# A nanobody against the RNA-binding domain of ribonuclease 3

The target was the double-stranded RNA-binding (DRBM) domain of ribonuclease 3 from Anoxybacillus flavithermus.

Target sequence: DYKSQLQEFVQRDGSGVLEYKILQERGPAHNKEFVSRVSLNGEELGVGVGRSKKEAEQRAAQMALAKLKQ

Starting nanobody: QVQLVESGGGLVQPGGSLRLSCVASGFDPSEYSSVYEGWFRQAPGKEREGLSLISMKNPDDTSYSDSVKGRFTISRDNAKNTVYLQMNSLKPEDTAVYYCVAVLIGYGGGSAYWGQGTQVTVSS

Computed backbone of the complex, before any changes:
């Protein structure tokens, strides 16, 4: 679970506030696409796309975690 | 109309290399607060997997999934408005359709735009 891993990683390095925001939702009900952004203290860390809000958020967290671990 | 056109896919042996290209057009980057470009892939029966992202405004800001870190390198040629994915040490598990993505973020939110995809097949 990338969202949980990201939260743990951020908390381990000190305080920080993660925010997920759905930036776009489009398509017919049976084939929707969502764009999510995750930010840390207002700084955009990752963006994800998925067929549900949860999936888009997981993809955003995956990218953010990869970015922070560089 | 935002358009992304991928090229460079094909058949390659395990251990080989390919370089994917994506030409983006139809948007003005100065109209957005941030623009990310990158690559996803989708193998048959699996969800799309994010591979790498590069910030247009800060090209040192790159990220890689663990599955490709150290083997794949993202880069951008600003003069050609082209993003590349250099893929080395390819494995059969890398077989997938590779999609270029652009995420344009502005005042009212953000939008993701996708290319048509290019097939990469890694097989002996």
């Amino acid at each position: 679970d990338y969202k949980s891993q990201l939260q743990e990683f951020v908390q381990r390095d000190g305080s920080g506030v993660l925010e997920y925001k759905i930036l776009q939702e489009r398509g017919p009900a049976h084939n929707k696409e969502f764009v999510s952004r995750v930010s840390l203290n207002g700084e955009e860390l990752g963006v994800g796309v998925g067929r549900s809000k949860k999936e888009a958020e997981q993809r955003a967290a995956q990218m953010a975690l990869a970015k922070l671990k560089q | 109309q935002v358009q992304l056109v991928e090229s460079g896919g094909g058949l390659v042996q395990p251990g080989g290399s390919l370089r994917l290209s994506c030409v983006a057009s139809g948007f003005d980057p100065s109209e957005y607060s941030s623009v990310y470009e990158g690559w996803f892939r989708q193998a048959p029966g699996k969800e799309r997997e994010g591979l790498s992202l590069i910030s247009m405004k800060n090209p040192d800001d790159t990220s890689y999934s663990d599955s490709v870190k150290g083997r794949f390198t993202i880069s951008r040629d600003n003069a050609k408005n082209t993003v590349y994915l250099q893929m080395n040490s390819l494995k059969p598990e890398d077989t997938a359709v590779y999609y270029c993505v652009a995420v344009l973020i502005g005042y009212g939110g953000g939008s993701a735009y996708w290319g048509q995809g290019t097939q990469v097949t890694v097989s002996s």

The site spanned strands and helices of the target, where nonpolar L23, V35, V47, V49 and M63 lay among charged K21, E33, R37, E44 and K67. All structures and binding changes described here were computational predictions, not observations.

Each variant was made from the best design so far, the template, and compared with it. Residues belong to the nanobody unless marked as the target's, and numbering is sequential along each chain.

## CDR3 and the target's strands

G109→T with A112→L was predicted to come out ahead of the starting design. A112 had only grazed the target, whereas leucine packed against target E33 and V49; position 109 stayed peripheral. Elsewhere, E47 gained a salt bridge to target R51, while S111 and W114 lost contacts. Neither change could be credited alone, and both entered the template.

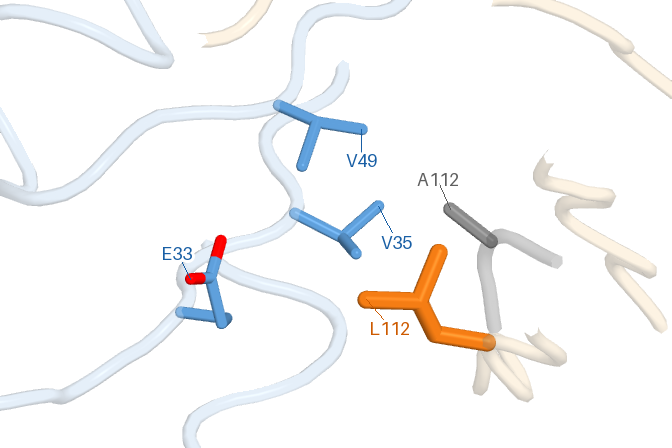
A112→L beside target E33, V35 and V49, with the old side chain gray, the new one orange and target residues blue. The close-ups each come from a single predicted structure, whose polar contacts are dashed; the text goes by what most predictions agree on, which may be fewer bonds.

For G108→L with G110→N, the predicted binding outlook was negative. G110 had shared a backbone-to-backbone hydrogen bond with target L23. Asparagine still bonded to that backbone, but the main-chain pairing was gone, and L108 found no steady partner.

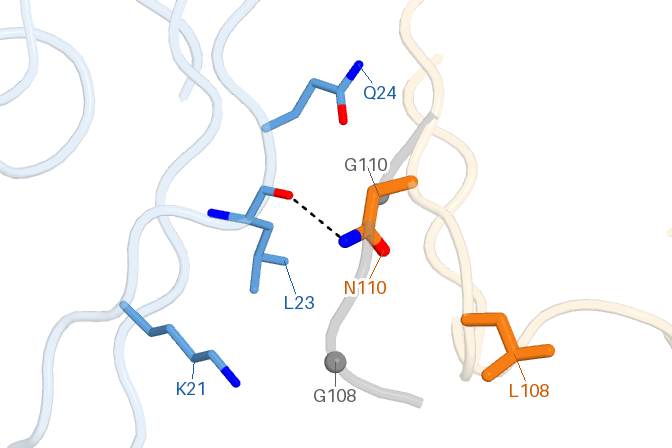
G110→N and G108→L near target K21, L23 and Q24.

## CDR1, CDR2 and CDR3 across strands and helix

Introducing Y36→N in CDR1 gave far looser predicted binding. Tyrosine had hydrogen-bonded to target E44 and lain against target E44, V47 and M63. Asparagine kept only the packing against the glutamate, and the nanobody adopted a different pose, suggesting that the ring's reach from strand to helix helped orient it.

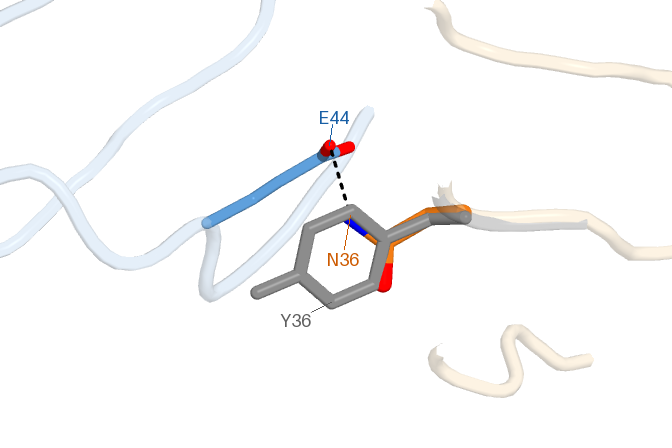
Y36→N near target E44, with the old binder laid onto the new pose.

S34→N with D61→W was expected to fall behind the template. N34 preserved a hydrogen bond to target E44. In CDR2, tryptophan traded a salt bridge with target K67 and contact with target M63 for packing against target E44 and L45. G110 also lost its backbone pairing, so the added bulk may have disturbed the wider fit.

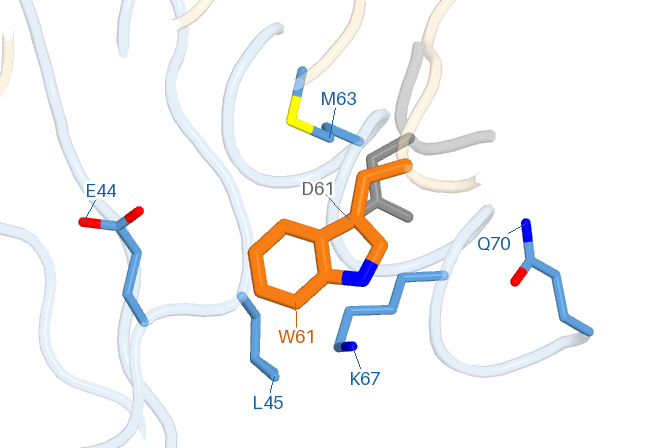
D61→W among target E44, L45, M63, K67 and Q70.

The computed outlook for S34→R with V103→L was strongly negative. Serine had bonded to target E44, and V103 in CDR3 had rested against target V35. Both replacements were larger and may have crowded the interface, but no reliable pose emerged to show this.

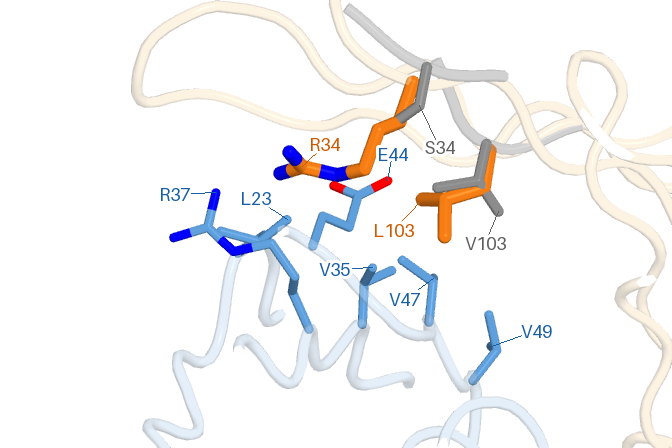
S34→R and V103→L laid onto the template's pose, near target L23, V35, E44 and V47.

With L53→F and D61→W in CDR2, modelled binding was much looser. Position 53 moved from target G48 to target M63, and tryptophan again forfeited the salt bridge. V103 lost its packing and G110 its backbone pairing, as though the two rings had unsettled CDR3 from a distance.

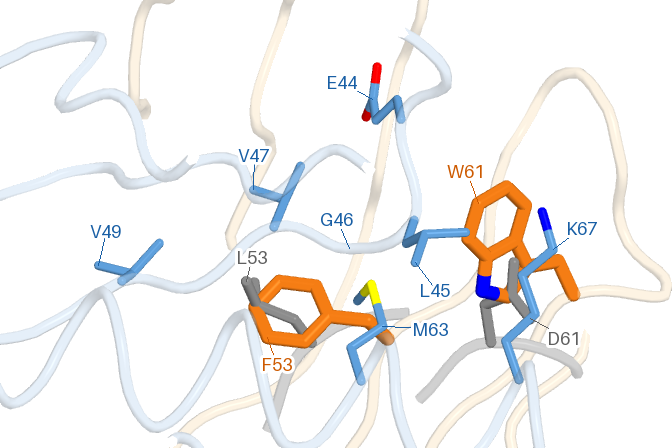
D61→W and L53→F near target L45, M63 and K67.

S34→Y with G108→V was predicted to finish far behind the template. S34 had bonded to target E44, while G108 had skimmed target K21 and L23. The variant could not be placed with confidence, leaving its contacts unknown.

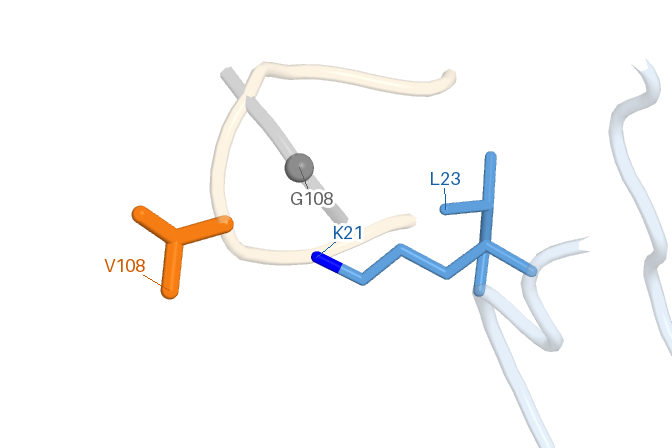
G108→V laid onto the template's pose, beside target K21 and L23.

For D61→L, the predicted outlook was neutral, and the template kept aspartate. Leucine preserved the packing against target M63 and K67 without the salt bridge. That bridge therefore seemed dispensable, and its loss alone was unlikely to explain the tryptophan variants.

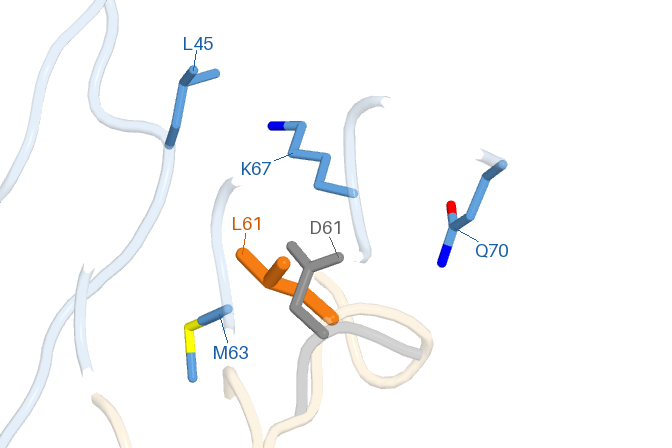
D61→L among target L45, M63, K67 and Q70.

## The CDR3 glycines beside target L23

Introducing G108→A and G110→S loosened predicted binding. Alanine made no lasting contact. Serine hydrogen-bonded to target L23 and Q24 but, like asparagine, gave up the main-chain pairing. Glycine may have allowed a backbone shape that other residues adopt less easily, although position 110 was never changed alone.

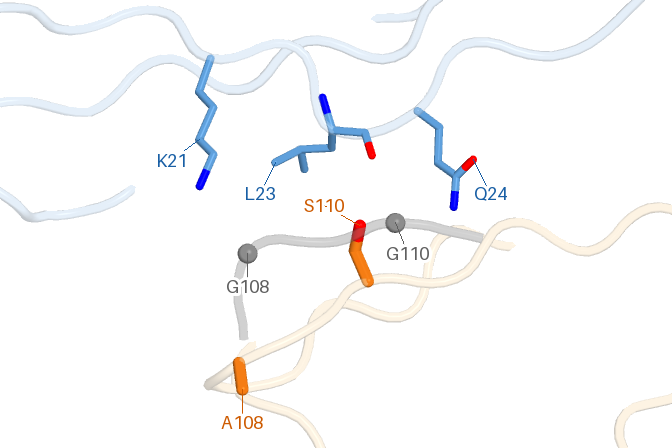
G110→S and G108→A near target K21, L23 and Q24.

G108→W alone was expected to trail the template. Tryptophan packed against target K21, which glycine had only brushed, but L53 shifted from target G48 to target M63, and D61 lost contact with that methionine. The added surface apparently did not repay the cost of accommodating it.

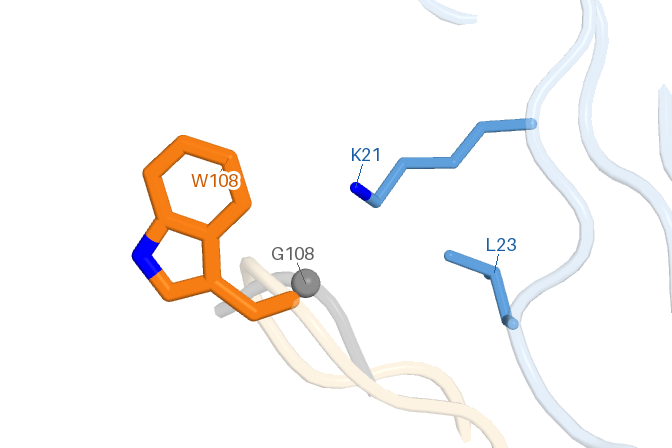
G108→W beside target K21 and L23.

## The surroundings of target E44

The modelled outlook for Y36→L was strongly negative. Leucine still touched target E44 but lost the hydrogen bond and the reach to target V47 and M63, and the pose changed. Hydrophobicity alone seemed a poor substitute for tyrosine's ring and hydroxyl.

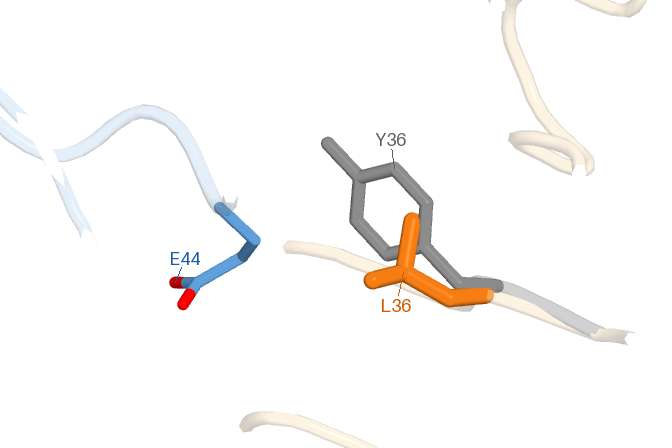
Y36→L near target E44, with the old binder laid onto the new pose.

With Y36→G and L53→A, predicted binding became far looser. These changes removed the tyrosine and shortened the side chain that had met target G48. No dependable pose was found; judging by the single changes at 36, losing tyrosine could have sufficed for the drop.

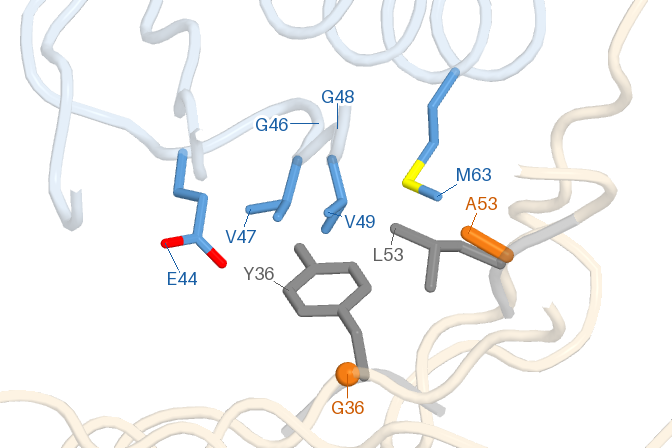
Y36→G and L53→A laid onto the template's pose, near target E44, V47, G48 and M63.

S34→R with G110→N was computed to fall far behind the template. The original residues had hydrogen-bonded to target E44 and L23, respectively. Arginine might seem a natural partner for glutamate, yet this variant, like the earlier one carrying R34, had no convincing pose.

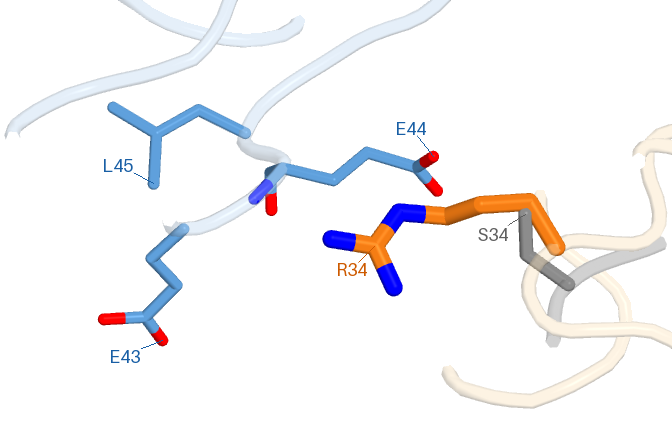
S34→R laid onto the template's pose, beside target E43, E44 and L45.

## CDR3 from target K21 to V49

For I105→V with G108→D, the predicted outlook was positive. Valine kept contact with target L23 but released target V47. Aspartate, unlike glycine, packed against target K21 and formed a salt bridge with target R37. A negative charge beside these basic residues plausibly supplied what the uncharged replacements had lacked, though its effect was not isolated. Both changes entered the template.

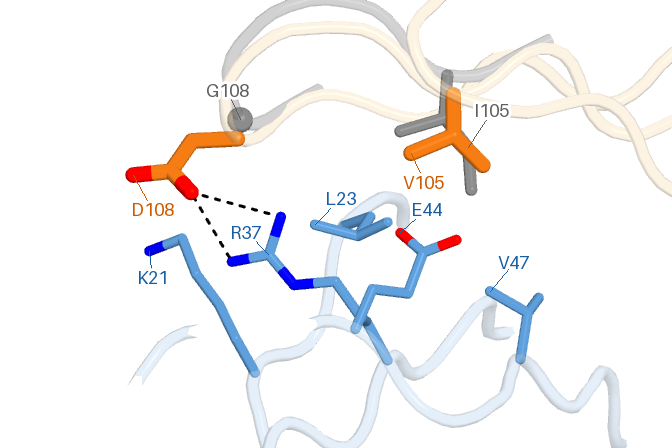
I105→V and G108→D near target K21, L23, R37 and V47.

Introducing S111→D and L112→N gave much looser modelled binding. Aspartate hydrogen-bonded to target Q24, which serine had scarcely reached. Asparagine bonded to target R26 and E33 and touched target V35, but lost leucine's packing against target V49; E47 also lost its salt bridge. The new bonds may not have repaid the cost of taking polar groups out of water.

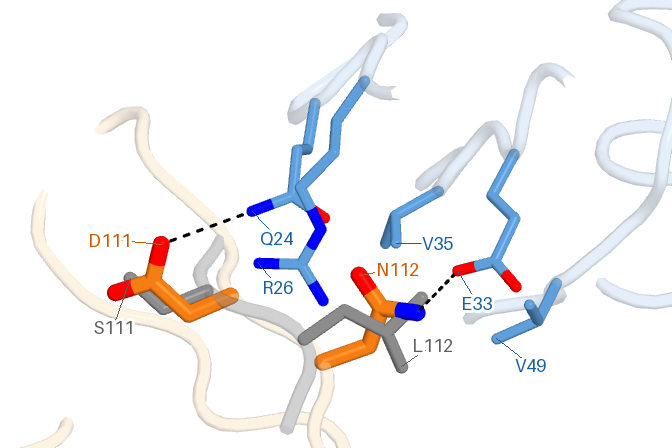
L112→N and S111→D among target Q24, R26, E33, V35 and V49.

L112→A was predicted to come out ahead of the template, and was carried forward. The restored alanine gave up packing against target E33 but kept target V49, and its backbone bonded to target Q24 and R26. S111 also regained its bond to target Q24. The smaller side chain probably let the loop settle closer. This hinted that G109→T had driven the first gain, although the background differed and the contacts of T109 offered no explanation.

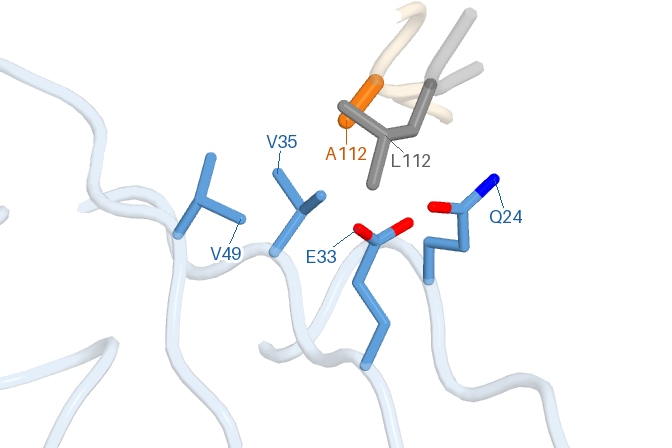
L112→A beside target Q24, E33, V35 and V49.

The computed outlook for T109→L with A112→N was strongly negative. Position 109 only grazed target L23, before and after. Asparagine again engaged target E33 and V35 at the expense of target V49, and S111 lost its hydrogen bond. New backbone bonds from G50, Y107 and G110 evidently did not compensate.

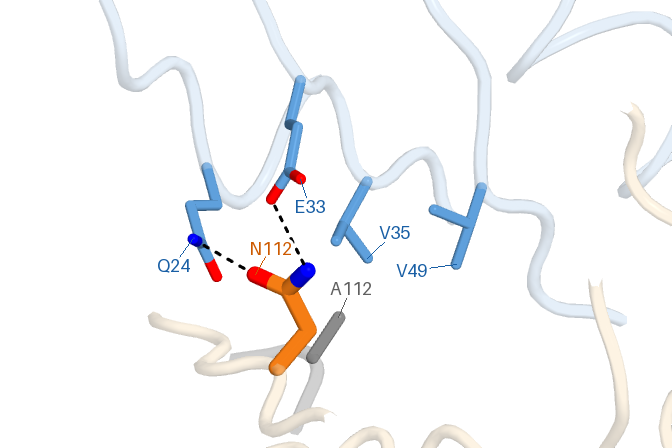
A112→N beside target Q24, E33, V35 and V49.

## The interface as a whole

The best design carried I105→V, G108→D and G109→T. It was predicted to bind far better than the start, with a confidently modelled interface.

Final sequence: QVQLVESGGGLVQPGGSLRLSCVASGFDPSEYSSVYEGWFRQAPGKEREGLSLISMKNPDDTSYSDSVKGRFTISRDNAKNTVYLQMNSLKPEDTAVYYCVAVLVGYDTGSAYWGQGTQVTVSS

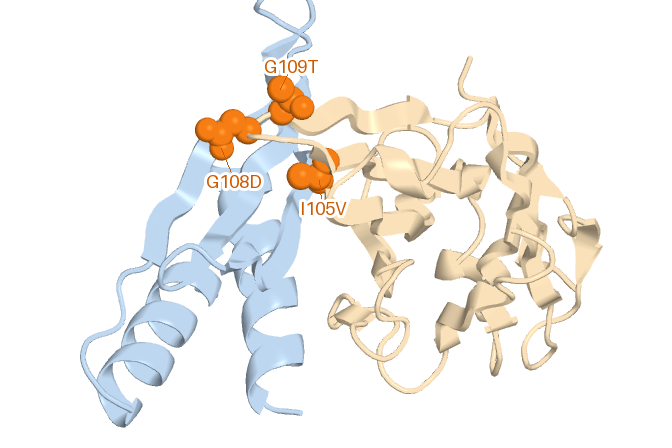
The final complex, with the target pale blue, the binder pale orange and side chains that differ from the start as orange spheres.

The predictions most clearly favored tyrosine at 36, spanning target E44, V47 and M63, and a small nonpolar residue at 112 against target V49. On the weaker evidence of paired changes, they favored serine at 34 beside target E44, aspartate at 108 facing target K21 and R37, valine at 105, threonine at 109 and glycine at 110. Position 61 accepted aspartate or leucine. They disfavored variants that shortened Y36, put asparagine at 112, placed nonpolar side chains at 108, or added large ones at 34, 53 or 61.